**Client:** The site on ribosomal protein S18-alanine N-acetyltransferase from Carnobacterium mixes aromatic and aliphatic side chains with charges of both signs. How does a minibinder cover the oily parts without stranding the charged ones?

The target sequence is: MENEKYTKKQIEIDYRFSSIEETSYTAKDLFDLAEVSYPHGSPWSTETFKKDLKQPYVQYEIICLGTELLGFIGYRQLFDEVELTNIAVHPKVQGQGLSQAFLVQWIKKLHQARVIHLEVRKSNQVAIHVYKKVGFKLINIRQDYYDYPVEDAVIMNLEIKEE

The 71-residue starting binder is: SAEKEYLQRKVDEQYESRMEAGIKELNASDDPEEREEILAEIEEVKKMYRNANAAVEDEDYLQELRRFGPN

The predicted pose of the binder on its target:
């Protein structure tokens, strides 16, 4: 389990970052967090999270404080290409730069990744802003990509420089 | 689907390229310790291929999940 410290203005808060496999968090924990993190509740059921966690190509990075789960990033890595599929950050810690810090930390942990892709609802300008601050760039727009409601997707990627 | 076929082609190309490079390195090395490291890298590439193929198999399901994306 990898512990890193992140300084919030005037107060040091010790958030922990780790792979979910190194923890006792479950699909229900992911669902419960997603349920409170999105305006209309979790887009995925607990069973969908459970199925996702069982796939050999799926990985989850989490952030917590003590025993409290505060965020997750679900992703796939197929050779040097990474897809961010799923992200949530608890609303009580939103607006503090934690989403940006979490993304940066996750990217640093990726092994042999060349590019990260994601899709995001065009209306989700807050997320798009955070992705741009991390270094993601707009690549394309896919019309009517999402359902309920129907909405365009913004396709973004981040190319990771070779060291 | 068209996306599944595209993804399979990409995965195959990545596998073939990395295996060719690994075999070339192995053929050029006489140092037992170096050869052991190259063989370990080749085994990792094979594991990555198995995982990637599993993802391609699931692509239609994964496309469905993306349409409910939380982003």

**Consultant:** Every structure and binding effect here comes from computation, not measurement. The starting binder lays two helices against the target's Leu78 and Phe79. The second continues past target Tyr57 and Trp44, ending in a short tail near target Tyr38. Each candidate makes its swaps in the baseline, the best binder so far.

**Client:** What is the expected effect of serine in place of Glu59?

**Consultant:** It is expected to diminish binding. Neither residue keeps a steady target contact from this second-helix position. The distant salt bridge between binder Glu3 and target Arg142 disappears, but nothing local explains the result.

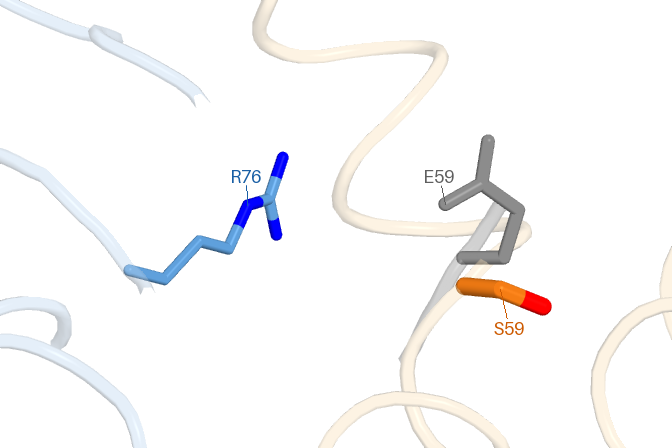
Serine in place of Glu59 near target Arg76, with the old side chain gray, the new one orange and the target's residues blue. Here and below, any dashes link polar atoms that lie close in one sampled model; the discussion ignores those that don't recur across predictions.

**Client:** Does the candidate with histidine in place of Lys10, isoleucine in place of Ala55 and aspartate in place of Tyr61 show enhanced affinity?

**Consultant:** No, predicted affinity is diminished. Ile55 adds contact with target Arg76, but His10 trades a salt bridge to target Glu81 for a hydrogen bond, and Asp61 gives up packing against target Lys51. Those losses may outweigh the gain.

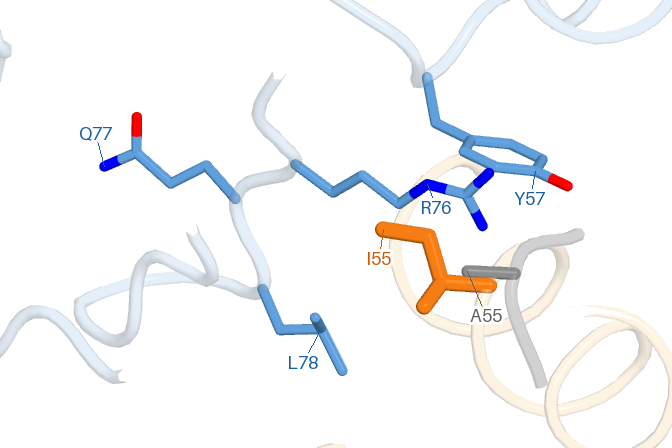
Isoleucine in place of Ala55, with target Tyr57, Arg76 and Leu78.

**Client:** What is your estimate for leucine in place of Gln14, histidine in place of Arg66 and tryptophan in place of Phe68?

**Consultant:** They weaken binding greatly, by this estimate. In the baseline, Gln14 hydrogen-bonds to target Asp80, Arg66 pairs with target Glu83, and Phe68 grazes target Pro43. The candidate cannot be placed reliably, so losing those polar links is only a possible cause.

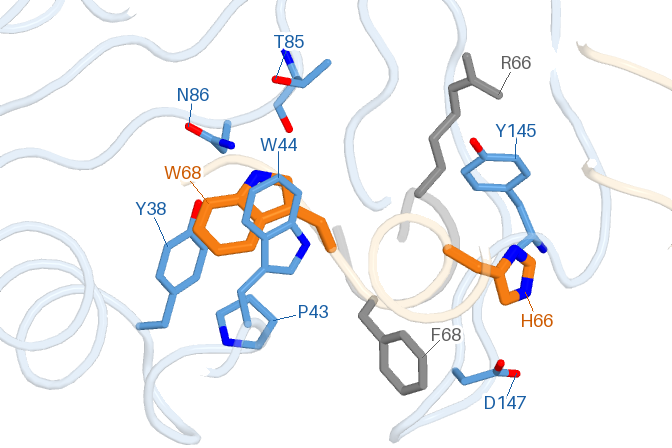
Tryptophan in place of Phe68 and histidine in place of Arg66, with target Pro43, Trp44 and Tyr145.

**Client:** What should I expect from valine in place of Ala54?

**Consultant:** It is expected to enhance binding, and becomes the baseline. On the second helix, alanine meets only target Tyr57, while valine also reaches target Pro56, plausibly covering more nonpolar surface. Binder Glu59 also gains a salt bridge to target Arg76.

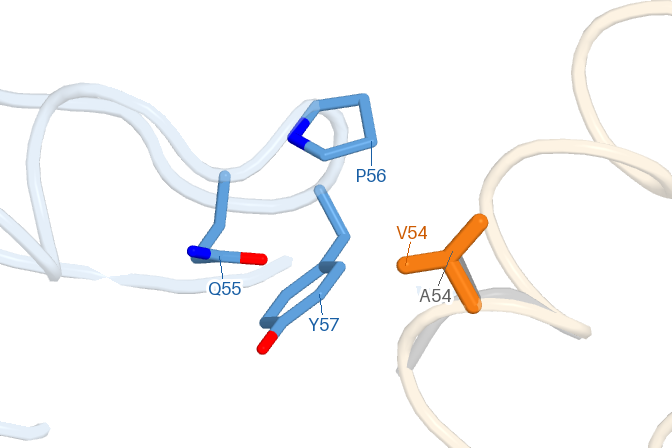
Valine in place of Ala54, with target Gln55, Pro56 and Tyr57.

**Client:** Is affinity enhanced with alanine in place of Tyr15, isoleucine in place of Met48 and leucine in place of Ala55?

**Consultant:** No, it is predicted to fall sharply. In the baseline, Tyr15 brushes target Phe79, Met48 rests against it, and Ala55 sits against target Tyr57 and Leu78. Reshaping this patch may spoil the fit, but no dependable bound arrangement emerges to show how.

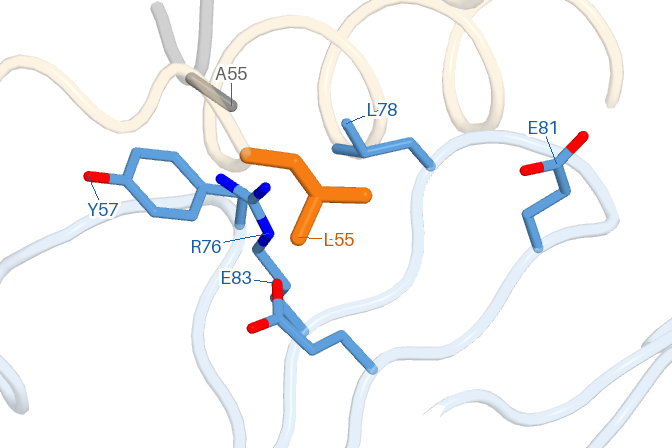
Leucine in place of Ala55, overlaid on the baseline's pose, with target Tyr57, Arg76 and Leu78.

**Client:** Do tryptophan in place of Arg18, arginine in place of Tyr61 and methionine in place of Pro70 strengthen, weaken or preserve binding?

**Consultant:** They preserve it, by this estimate, so the baseline stays. Trp18 extends from target Phe79 to Asp80 and Gln112, and Arg61 adds a salt bridge to target Asp52. However, Met70 only skims target Tyr38 and Asn86, where proline packs against the latter, and binder Leu7 leaves target Leu78. Gains and losses may cancel.

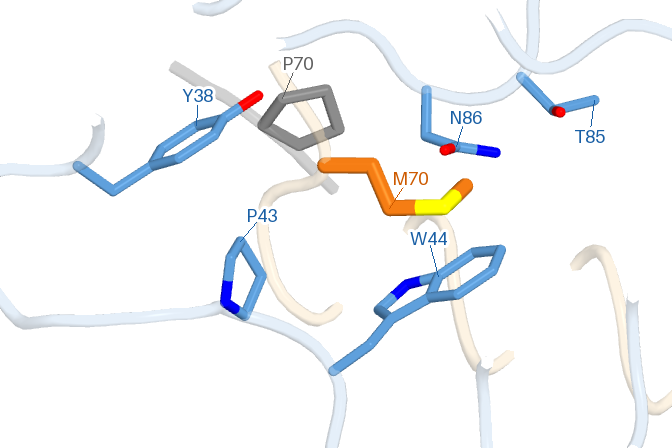
Methionine in place of Pro70, with target Tyr38, Trp44 and Asn86.

**Client:** What is the expected effect of isoleucine in place of Val45, arginine in place of Tyr61 and methionine in place of Pro70?

**Consultant:** Binding is expected to improve, and all three carry forward. Ile45, like valine, hardly reaches target Phe79. Arg61 again pairs with target Asp52. This time Met70 settles among target Ala34, Tyr38, Pro43, Trp44, Phe49, Phe72 and Asn86, with backbone hydrogen bonds to target Tyr38 and Ile87. Flexible, nonpolar methionine suits such an aromatic pocket, though the contacts don't explain why it enters only now.

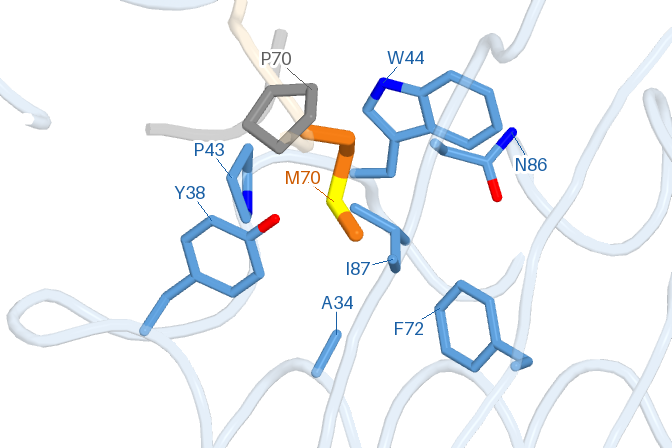
Methionine in place of Pro70, with target Ala34, Tyr38, Trp44, Phe72 and Ile87.

**Client:** Does glutamate in place of Arg66 enhance affinity over that baseline?

**Consultant:** No, predicted affinity is greatly diminished. Late in the second helix, arginine pairs with target Glu83 and lies against Tyr145. Glutamate touches target Tyr146 instead, the binder shifts, and its Arg67 loses its bonds to target Asp147. Repulsion from target Glu83 is a likely trigger.

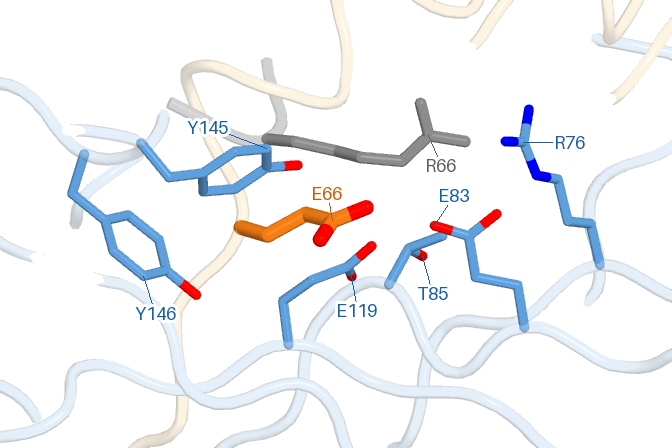
Glutamate in place of Arg66, with target Glu83, Tyr145 and Tyr146.

**Client:** What is your best estimate for glycine in place of Arg61?

**Consultant:** It weakens binding greatly, by this estimate. Packing against target Lys51 and the salt bridge to target Asp52 both vanish, as does binder Glu59's bridge to target Arg76. Glycine may also loosen the helix.

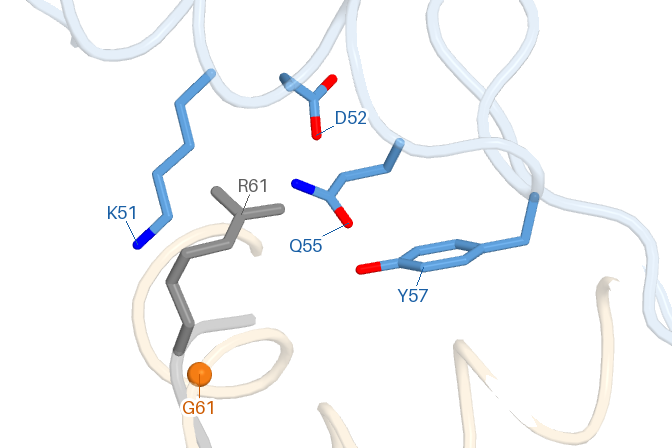
Glycine in place of Arg61, with target Lys51 and Asp52.

**Client:** What should methionine in place of Ala55, valine in place of Leu62 and tryptophan in place of Phe68 do?

**Consultant:** They are expected to diminish binding. Trp68 keeps target Tyr148 and adds Pro43 and a backbone hydrogen bond to Arg121. But Met55 exchanges target Leu78 for Arg76, which the shorter Val62 now scarcely reaches. The first helix loses contacts too, so the cost may be shared.

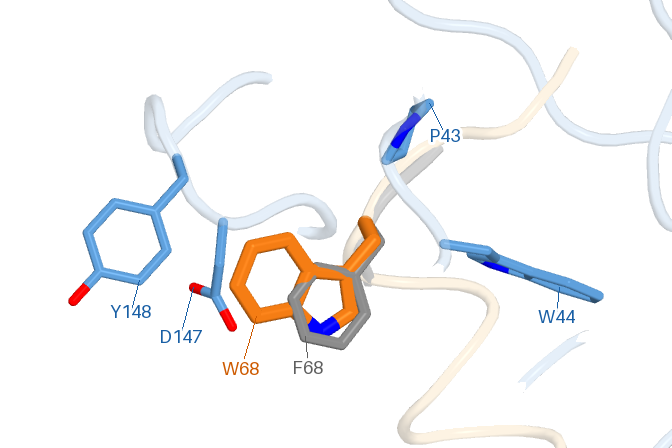
Tryptophan in place of Phe68, with target Pro43 and Tyr148.

**Client:** Does glutamate in place of Asp58 enhance affinity?

**Consultant:** No, predicted affinity is comparable, and aspartate stays. The longer acid still lies against target Tyr57 but loses the hydrogen bond to it. Binder Arg61's bridge to target Asp52 goes while binder Glu3 gains one to target Arg142, perhaps compensating.

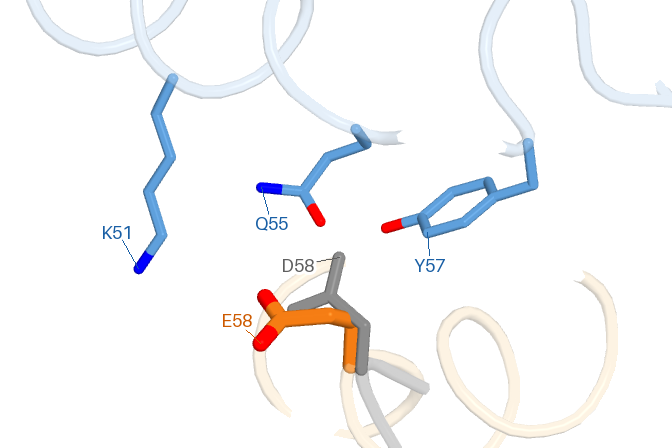
Glutamate in place of Asp58, with target Lys51, Gln55 and Tyr57.

**Client:** Do glutamine in place of Met48, alanine in place of Val54 and glutamine in place of Met70 strengthen, weaken or preserve binding?

**Consultant:** They weaken it, by this estimate. Gln48 keeps contact with target Phe79, but Ala54 loses target Pro56. Gln70 leaves the aromatic pocket for glancing contacts around target Asn86 and Glu119, probably because a polar amide is costly to bury there.

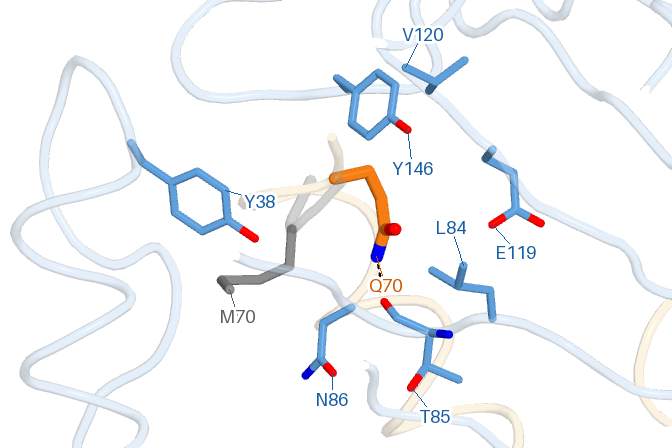
Glutamine in place of Met70, with target Tyr38, Asn86 and Glu119.

**Client:** What is the expected effect of lysine in place of Gln14, tryptophan in place of Arg18 and tryptophan in place of Phe68?

**Consultant:** They are expected to enhance binding, and all join the baseline. On the first helix, Lys14 turns a hydrogen bond to target Asp80 into a salt bridge, despite target Arg114 nearby, and Trp18 covers target Asp80 as well as Phe79. Trp68 again adds target Pro43 and the backbone bond to Arg121. Charge pairing and broader rings may both help, but no swap is isolated.

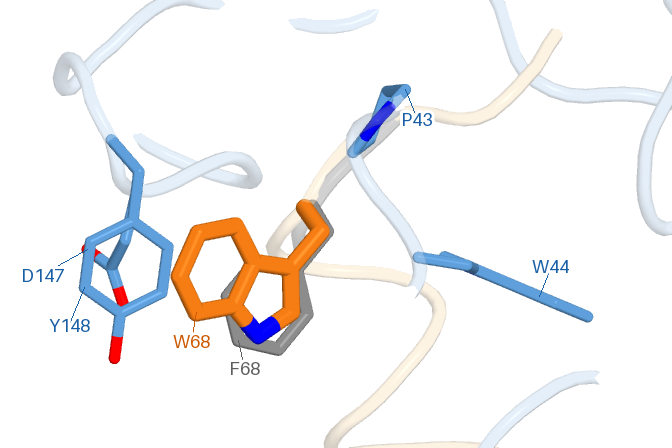
Tryptophan in place of Phe68, with target Pro43, Trp44 and Tyr148.

**Client:** Does methionine in place of Ala55, alone, enhance affinity?

**Consultant:** No, modelled affinity is diminished. Methionine keeps target Tyr57 and Leu78 and reaches Arg76, which loses its salt bridge to binder Glu59. The extra bulk seems to disturb its neighbours.

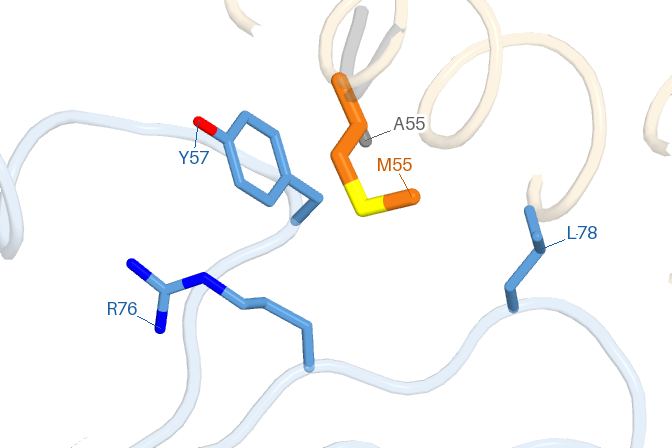
Methionine in place of Ala55, with target Tyr57, Arg76 and Leu78.

**Client:** What is your estimate for glutamate in place of Asp58, methionine in place of Arg61 and phenylalanine in place of Leu65?

**Consultant:** Predicted binding is far weaker. Phe65 retains target Trp44 and Thr48 and adds Lys51. However, Glu58 drops the hydrogen bond to target Tyr57, and Met61 leaves target Lys51 and Asp52 for Gln55. Both polar links also vanish with Glu58 alone, at little predicted cost, so their loss cannot be the whole explanation.

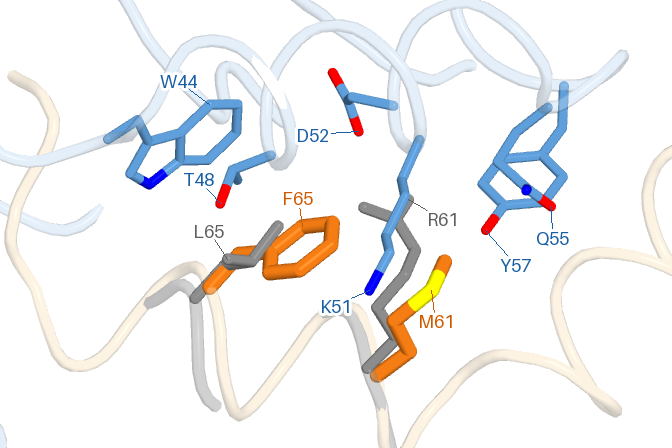
Phenylalanine in place of Leu65 and methionine in place of Arg61, with target Trp44, Thr48, Lys51 and Asp52.

**Client:** What should I expect from glutamine in place of Lys14, phenylalanine in place of Trp68 and glutamine in place of Asn71?

**Consultant:** Binding is expected to diminish. Gln14 returns to a hydrogen bond with target Asp80, and Phe68 loses target Pro43. At the binder's tip, Gln71 adds hydrogen bonds to target Glu119, Asn124 and Tyr131, apparently without making up the difference.

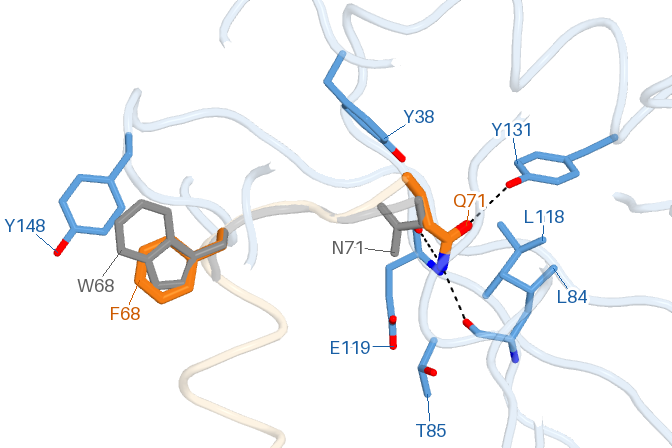
Glutamine in place of Asn71 and phenylalanine in place of Trp68, with target Glu119, Tyr131 and Tyr148.

**Client:** Is affinity enhanced with leucine in place of Lys14, arginine in place of Trp68 and glutamine in place of Asn71?

**Consultant:** No, it is predicted to drop. Leu14 keeps target Phe79 but cannot pair with Asp80, Arg68 holds only target Tyr148, and Gln71 moves from target Glu119 to Val120. The lost salt bridge and ring packing may matter, though Gln71 could also contribute.

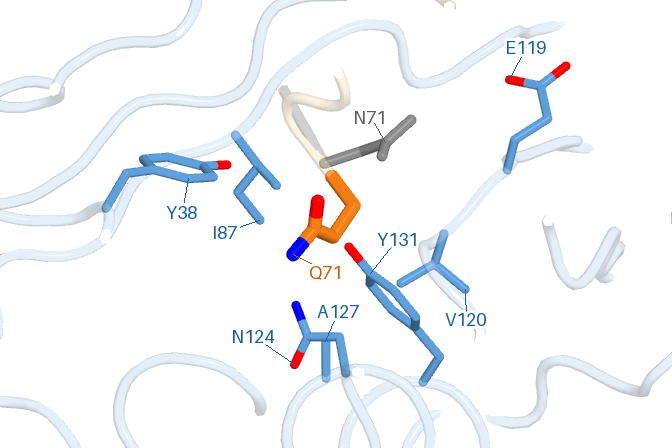
Glutamine in place of Asn71, with target Tyr38, Glu119 and Val120.

**Client:** Do glutamine in place of Leu7, tryptophan in place of Ala52 and tyrosine in place of Ala55 strengthen, weaken or preserve binding?

**Consultant:** They weaken it greatly, by this estimate. Trp52 reaches target Arg76, Gln77 and Leu78, far more than alanine does, yet Gln7 and Tyr55 both lose target Leu78. Binder Glu59 and Leu62 also let go of target Arg76, suggesting that the large rings crowd this stretch.

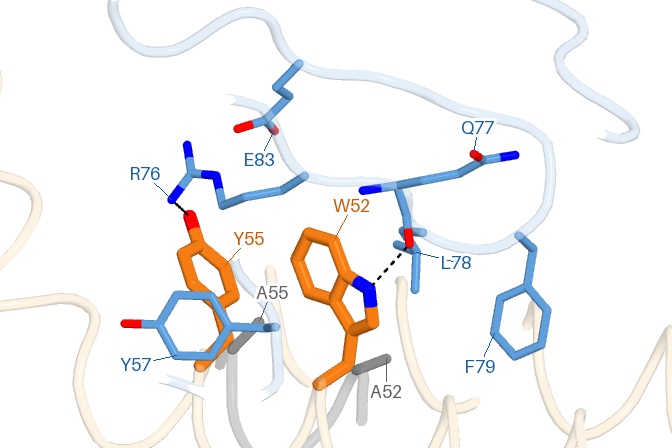
Tryptophan in place of Ala52 and tyrosine in place of Ala55, with target Tyr57, Arg76, Gln77 and Leu78.

**Client:** Which design comes out best overall?

**Consultant:** The one carrying Lys14, Trp18, Ile45, Val54, Arg61, Trp68 and Met70. It is predicted to bind far better than the start, with a confidently modelled interface.

Its sequence is: SAEKEYLQRKVDEKYESWMEAGIKELNASDDPEEREEILAEIEEIKKMYRNANVAVEDEDRLQELRRWGMN

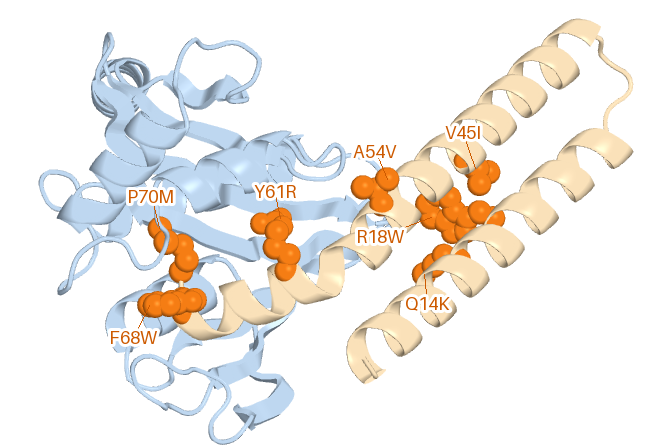
The whole final complex, with the target pale blue, the binder pale orange and the side chains that differ from the start as orange spheres.

**Client:** So what does this target want from a binder?

**Consultant:** The predictions favor nonpolar side chains matched to the space available: methionine at binder position 70 for the aromatic pocket, and valine at 54 against target Pro56 and Tyr57. Tryptophans at 18 and 68 cover target Phe79 and Pro43 respectively, while leucines at 7, 62 and 65 supply further packing. Only valine's gain is shown alone; the other improvements come in combinations.

They also favor positive side chains facing the target's acids: most clearly Arg66 for target Glu83 and Arg61 for target Asp52, with Lys10 and Lys14 for target Glu81 and Asp80. They argue against an acid at 66, glycine at 61 and, less directly, a polar amide at 70. Position 55 is best left as alanine, since every candidate with something larger there has weaker predicted binding.